This tutorial is about the DUF3077 domain-containing protein from Pseudomonas, a family whose name marks it as a domain of unknown function. Every structure and every outcome here is computed, not measured, so read each verdict on binding as a model's prediction.

Target sequence: MSAQQNLPSLTTTGVASFGRCAAVSSCLFRVNPDIPATDALAQASVLMDCINRLTLIGGADADNGAPVWAAHYLGEQVKAIIDDVAVGLRGSRGEME

Starting binder, an 85-residue minibinder: SEALKAFFKQPASLFADALYEIHKKAGGKNPEKVEEAVKAFKENPTEENLEALKEVLEESLESEDILLIKQIVPIFEDWINAFNQ

Predicted starting complex, target first:
Amino acid sequence: MSAQQNLPSLTTTGVASFGRCAAVSSCLFRVNPDIPATDALAQASVLMDCINRLTLIGGADADNGAPVWAAHYLGEQVKAIIDDVAVGLRGSRGEME
Amino acid sequence: SEALKAFFKQPASLFADALYEIHKKAGGKNPEKVEEAVKAFKENPTEENLEALKEVLEESLESEDILLIKQIVPIFEDWINAFNQ
């Protein structure tokens, strides 16, 4: 794609990271670069569905925190994907200065 | 490396408990077999033991819950692999 970048042609930048690990003072994961943004956002949508199902399971039993914690970790990934796509959108408009 | 492995043990136990709770809420089959696979993964959180737990869950659940398992287990595997490097 050598033409004007828009959402259908945009790819992830690989800037966003997640999985903060205090032991090494860094994140364990990074968004892979060069993934079509539409595919990355479709994955974020799938992960949000998983999060919604996990929080429903956890909310039905106040003594059960594990599904809610699993949803939290998936949520870190969703946020990173969205942030990475947003960075790419700003960069493609030439406004990052 | 040892600090990274110690950090992972608590998240692995949370992953195991989340998978077990999915089975319990679904009223899934083979509860003793599922419990054994959960215990094995908690004691030794390897990719192999997570895959074994996934297989038992897939035998023991209905299609909607199997889809959830298939979607979240690869993410847990990524965390395990990151901690084992």

The site on the target is a largely nonpolar surface. Its helices supply Val46, Leu47, Cys50, Leu54, Ile57, Ala66, Trp69, Ala70, Tyr73 and Leu74, with Arg53 as a positive charge among them. Loops add Gly19, Arg20, Cys21, Val24, Leu28, Phe29 and Asn64. The binder covers this surface with its helices 1 and 4. Each candidate below is compared with the reference, meaning the best design so far, and the starting binder is the first reference. Try answering each question before reading on.

Q: Is A18V predicted to be favourable or unfavourable for binding?

A: Unfavourable; the candidate is predicted to bind worse, so the reference stays as it is. In the reference, the binder's Ala18, on helix 1, rests against the target's Ala66. The model gives no reliable placement for Val18, so its contacts can't be read. One inference is that the larger side chain lacks room beside the target here.

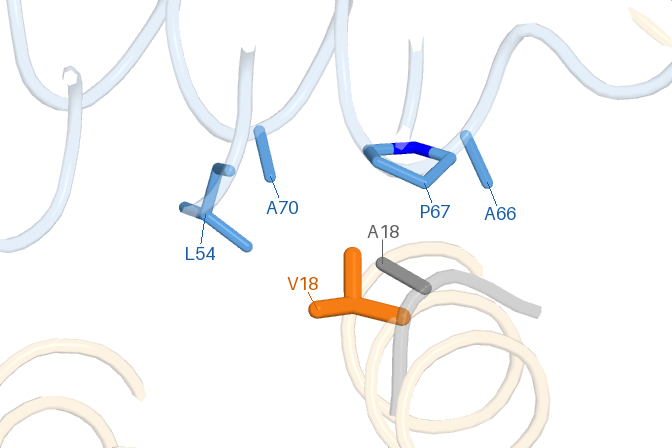
Close-up of A18V, with the old side chain gray, the new one orange, and the target's Leu54, Ala66, Pro67 and Ala70 blue. Only one of the repeated predictions is pictured each time, with dashes for its possible hydrogen bonds; the discussion ignores those that don't recur across predictions.

Q: Could F7H + L14H + D78N weaken the predicted interaction with the target?

A: Unlikely; together they are predicted to strengthen it, and this candidate becomes the reference. On helix 1, His7 keeps Phe7's contact with the target's Cys21. Leu14 sits against Ala66 and Trp69, while His14 gives up Ala66, keeps Trp69, and adds both packing and a hydrogen bond to Tyr73. On helix 4, residue 78 only grazes Phe29 before and after. The new hydrogen bond may help, but the edits arrive together, so none can claim the gain.

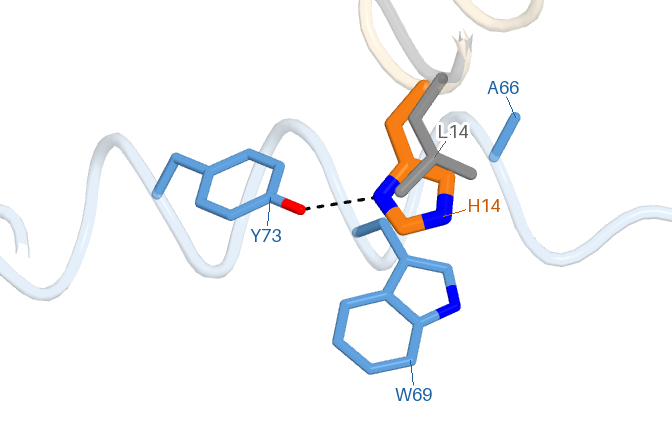
Close-up of L14H beside the target's Ala66, Trp69 and Tyr73.

Q: Would ordering L68E be expected to give me a better binder than the reference?

A: No, a worse binder is predicted, and the reference is unchanged. Leu68, on helix 4, packs against the target's Cys50 and Arg53. Glu68 still lies against Arg53 but loses Cys50, and the binder's Glu64 loses its backbone hydrogen bond to Arg53. Opposite charges might look like a good match here. The likely inference is that this doesn't repay the lost nonpolar contact.

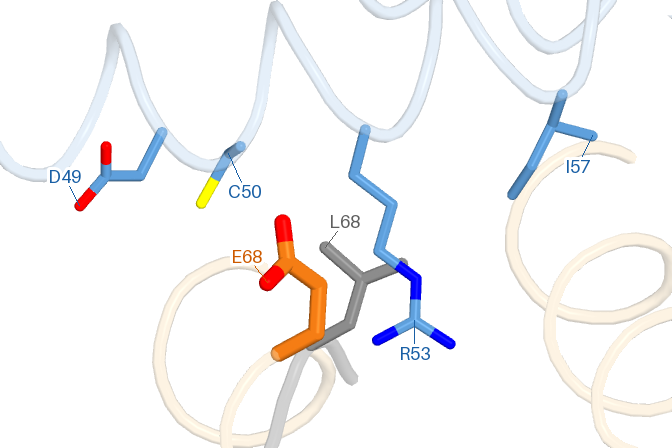
Close-up of L68E beside the target's Asp49, Cys50, Arg53 and Ile57.

Q: Does K25R compromise predicted binding relative to the reference?

A: No, it is predicted to match it, and the reference keeps Lys25. This helix 1 residue lies against the target's Ile57, and Arg25 does the same. Both side chains are long and positively charged, which probably explains why the exchange makes little difference.

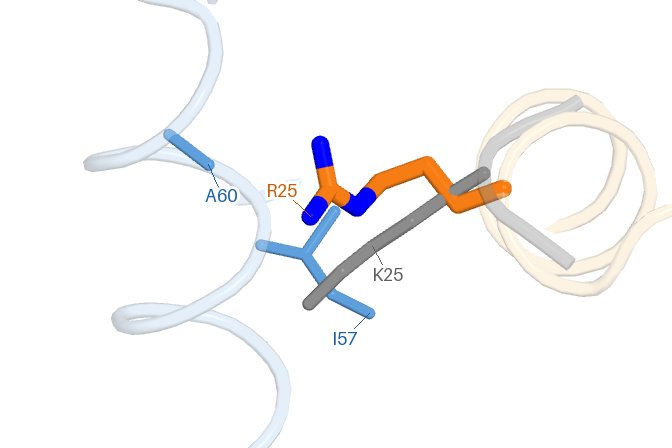
Close-up of K25R beside the target's Ile57 and Ala60.

Q: Is L4I predicted to be favourable or unfavourable for binding?

A: Neither; it looks neutral in the prediction, and Leu4 stays in the reference. Near the start of helix 1, Leu4 lightly touches the target's Cys21, Ala23 and Val24, whereas Ile4 settles on Val24. The two side chains are similar in size and equally nonpolar, so a similar result is unsurprising.

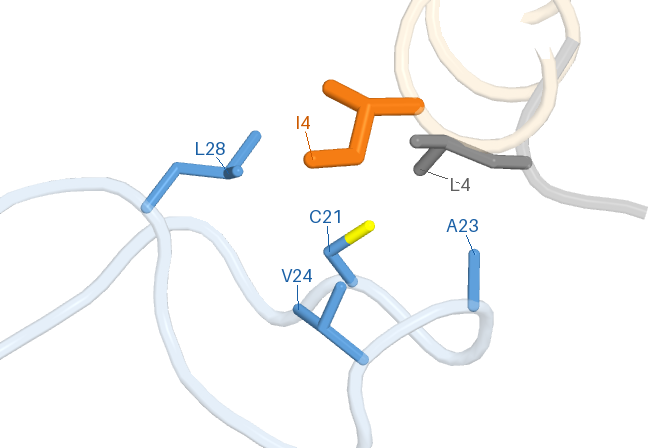
Close-up of L4I beside the target's Cys21, Ala23, Val24 and Leu28.

Q: Could H14D + K25R + F76Y weaken the predicted interaction?

A: Yes, the combination likely weakens it, and none of the three is carried forward. The reference's His14 packs on the target's Trp69 and Tyr73 and hydrogen-bonds to Tyr73, and Phe76, on helix 4, lightly touches Ala70 and Leu74. None of the new side chains is placed with confidence. K25R alone looks neutral, so suspicion falls on the other two. Losing the aromatic ring at 14 is a plausible cause, but the test can't separate it from F76Y.

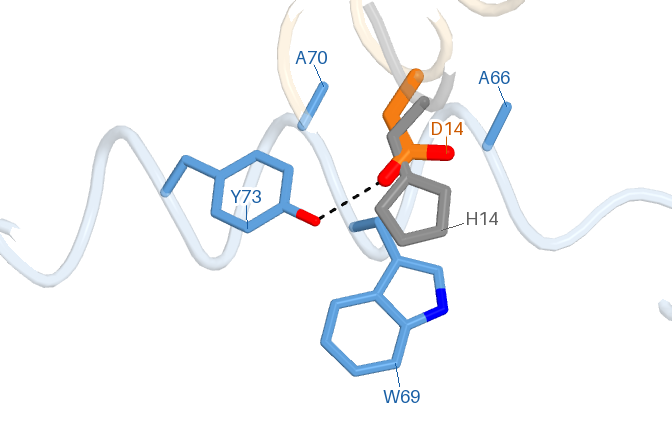
Close-up of H14D beside the target's Ala66, Trp69, Ala70 and Tyr73.

Q: Would ordering L4W + D17V + W79I be expected to give me a better binder?

A: No, a worse binder is predicted, and the reference stands. Trp4 reaches the target's Leu28, and Val17 gains a firmer hold on Ala66. On helix 4, though, Trp79 touches Gly19, Leu28, Phe29 and Tyr73, while Ile79 keeps only Phe29. The smaller, non-aromatic side chain at 79 may be the cost, though the three edits are tested only as a set.

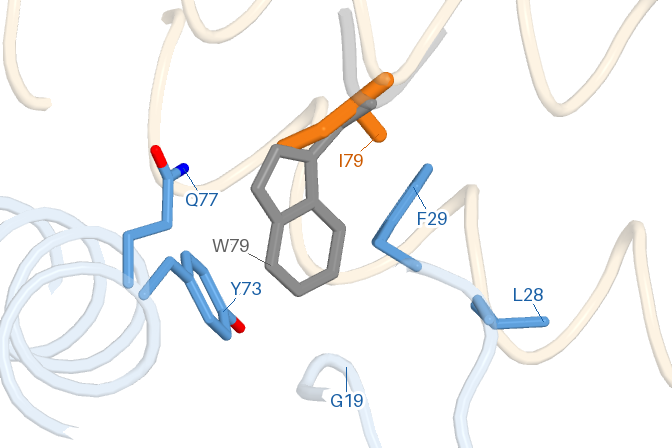
Close-up of W79I beside the target's Gly19, Leu28, Phe29, Tyr73 and Gln77.

Q: Does A3M + D17I + I75L compromise predicted binding relative to the reference?

A: No, the candidate is predicted to match it, so the reference is retained. On helix 1, residue 3 has no steady contact with the target either way, while Ile17 packs on Ala66, which Asp17 only brushes. On helix 4, Ile75 touches Leu47 and Leu74, and Leu75 keeps only Leu74. A gain at 17 may offset a loss at 75, but the set can't show that.

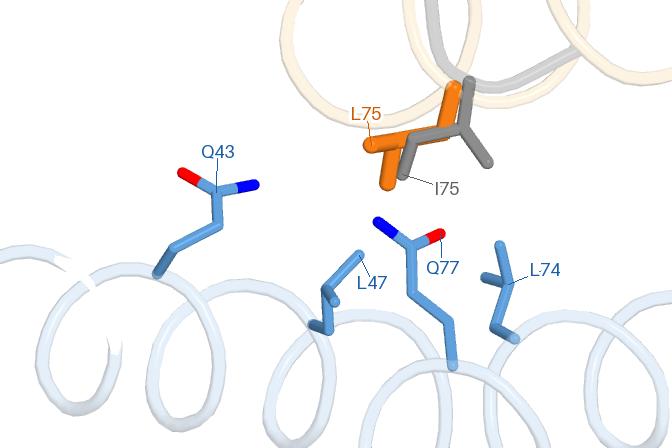
Close-up of I75L beside the target's Gln43, Leu47, Leu74 and Gln77.

Q: Is W79F predicted to be favourable or unfavourable for binding?

A: Unfavourable; it is predicted to bind worse, and Trp79 remains in the reference. That tryptophan spans the target's Gly19, Leu28, Phe29 and Tyr73. Phe79 has no dependable modelled position, so its contacts can't settle the matter. It is aromatic but smaller, which suggests that size matters here as well as the ring.

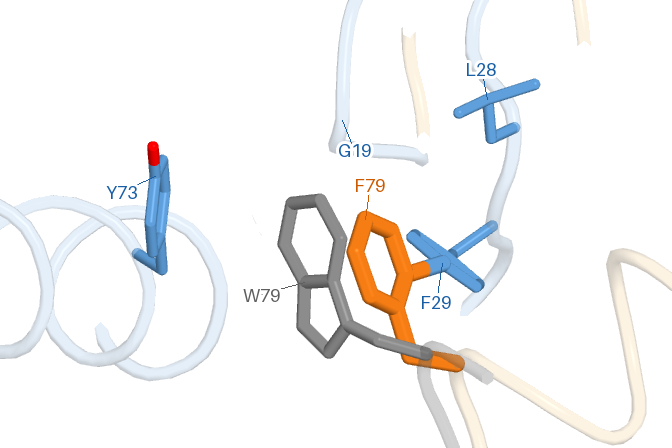
Close-up of W79F beside the target's Gly19, Leu28, Phe29 and Tyr73.

Q: Could E21S weaken the predicted interaction?

A: Unlikely; it should strengthen it, and Ser21 enters the reference. On helix 1, Glu21 hydrogen-bonds to the target's Asn64 and packs on Asn64 and Pro67, but its negative charge lies close to that of Asp61. Ser21 gives up the packing and keeps the hydrogen bond. Relief from the like charges is the probable benefit.

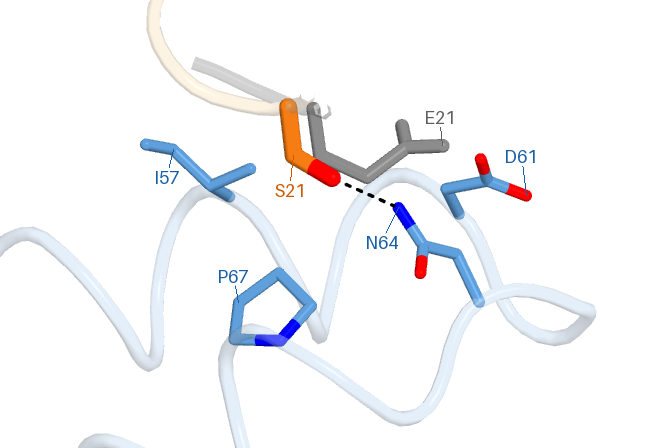
Close-up of E21S beside the target's Ile57, Asp61, Asn64 and Pro67.

Q: Would ordering I22T be expected to give me a better binder than the new reference?

A: No, a worse binder is predicted, and Ile22 stays. This helix 1 side chain packs on the target's Leu54 and Ile57, and Thr22 holds only Ile57. Threonine is more polar and less able to fill a greasy contact, which likely accounts for the drop.

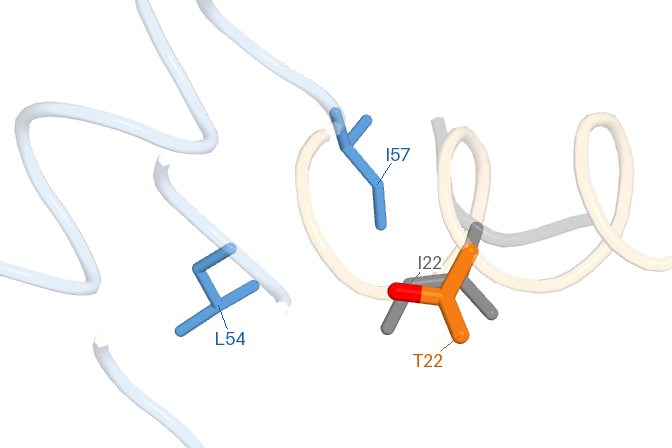
Close-up of I22T beside the target's Leu54 and Ile57.

Q: Does P11A compromise predicted binding relative to the reference?

A: No, it is predicted to be an improvement, and Ala11 joins the reference. On helix 1, both Pro11 and Ala11 pack on the target's Tyr73. Elsewhere, Leu4 gains Cys21 and Leu28, while Asp65 loses its salt bridge with Arg53 and Glu64 its backbone hydrogen bond to the same residue. With gains and losses so mixed, the contacts don't clearly explain the result.

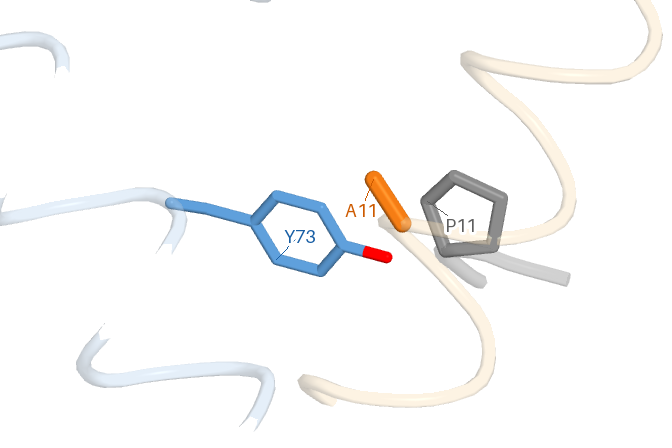
Close-up of P11A beside the target's Tyr73.

Q: Is I75L, now tried alone, predicted to be favourable or unfavourable for binding?

A: Unfavourable, and by a large margin; Ile75 stays in the reference. Leu75 keeps the target's Leu47 and even adds Leu74, yet Leu4 loses Cys21 and Leu28. The contacts at 75 itself don't explain so large a drop. The same edit sat in a neutral set earlier, on an older reference, so its effect may depend on its surroundings.

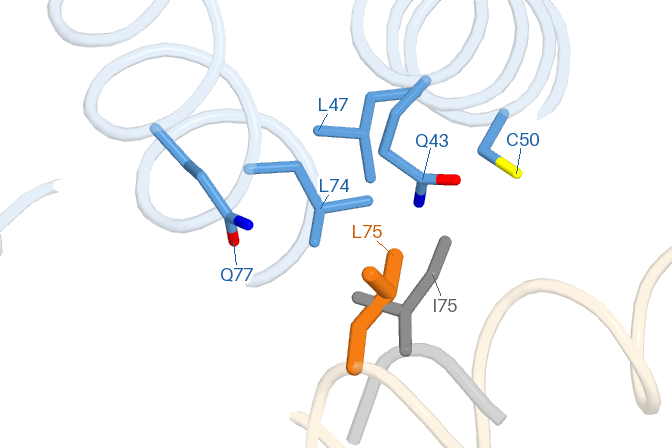
Close-up of I75L, tried alone, beside the target's Gln43, Leu47, Cys50, Leu74 and Gln77.

Q: Could F8A weaken the predicted interaction?

A: Unlikely; it should strengthen it, and Ala8 is carried forward. On helix 1, Phe8 packs on the target's Leu28 and Phe29, while Ala8 only skims Leu28. Meanwhile Ser21 gains Pro67, Ile22 gains Leu54 and Lys25 gains Ile57. Perhaps removing the bulky ring lets the rest of the helix sit better, but that is only an inference.

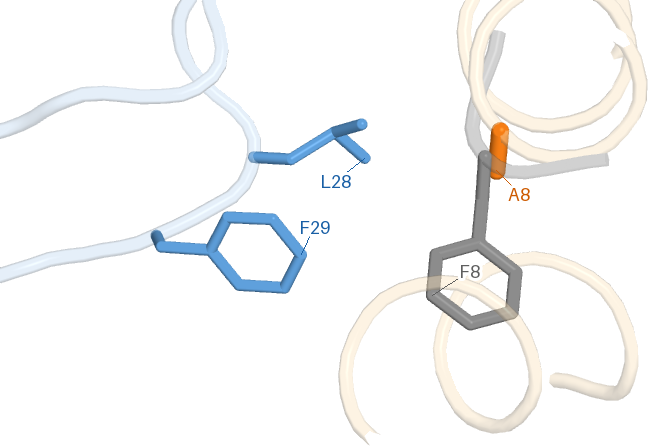
Close-up of F8A beside the target's Leu28 and Phe29.

Q: Would ordering A11I be expected to give me a better binder?

A: No, a far worse binder is predicted, and the reference keeps Ala11. Ile11 still packs on the target's Tyr73, but Leu4 loses Val24, His7 loses its packing on Arg20, and Phe15 loses Leu74. The larger side chain may crowd this spot and disturb its neighbours.

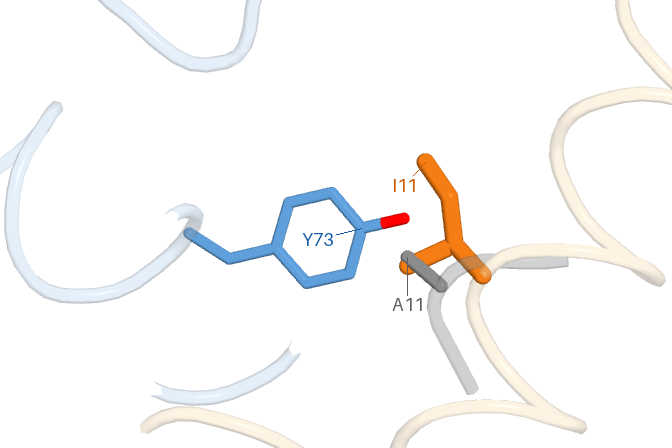
Close-up of A11I beside the target's Tyr73.

Q: Does W79E compromise predicted binding relative to the reference?

A: Yes, it is predicted to compromise it badly, and Trp79 stays. Glu79 keeps the target's Phe29 but gives up Gly19, Leu28 and Tyr73, and His7 loses its hydrogen bond to the backbone of Arg20. A charged side chain is a poor stand-in for a large aromatic one in such a nonpolar setting.

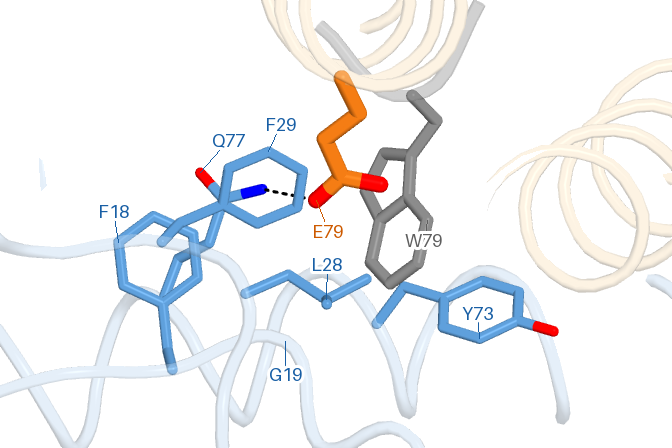
Close-up of W79E beside the target's Phe18, Gly19, Leu28, Phe29, Tyr73 and Gln77.

The best design overall is therefore the last reference, which carries F7H + L14H + D78N + E21S + P11A + F8A and is predicted to bind far better than the starting binder.

Final binder: SEALKAHAKQAASHFADALYSIHKKAGGKNPEKVEEAVKAFKENPTEENLEALKEVLEESLESEDILLIKQIVPIFENWINAFNQ

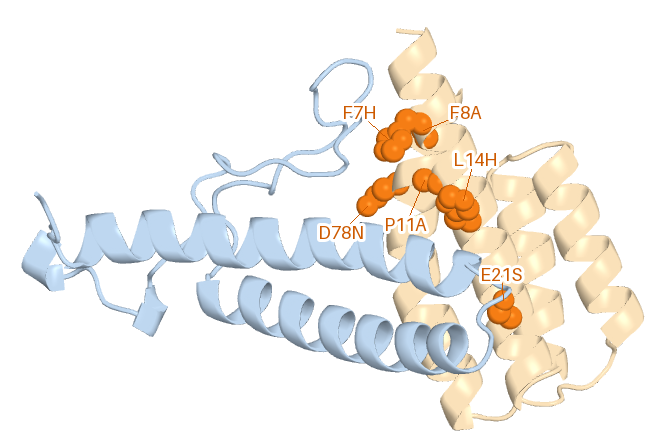
The whole final complex, with the target pale blue, the binder pale orange, and the side chains that differ from the start shown as orange spheres.

So what does this target want from a binder? The predictions favor a nonpolar core from helix 4. Trp79 is its clearest anchor: phenylalanine and glutamate each look worse there, as does a set containing isoleucine. Leu68 should stay nonpolar, even with Arg53 nearby. Ile75 is best kept, though leucine passes as neutral in one combination. On helix 1, Ile22 should stay greasy to cover Leu54 and Ile57.

Helix 1 also needs restraint. Alanine is favored over proline and isoleucine at 11, over phenylalanine at 8, and over valine at 18, though that last test was made only on the starting binder. Position 21 suits a small polar side chain that can reach Asn64 without bringing a negative charge near Asp61. Position 25 accepts either lysine or arginine, and position 4 either leucine or isoleucine. His14 looks useful against Trp69 and Tyr73, but it was tested only alongside other edits, so hold that lesson loosely. Glu64 and Asp65 both engage Arg53 in the final model, though neither was ever varied.

What to avoid, then, is charge or lost bulk at the nonpolar anchors, and added bulk where helix 1 runs close to the target.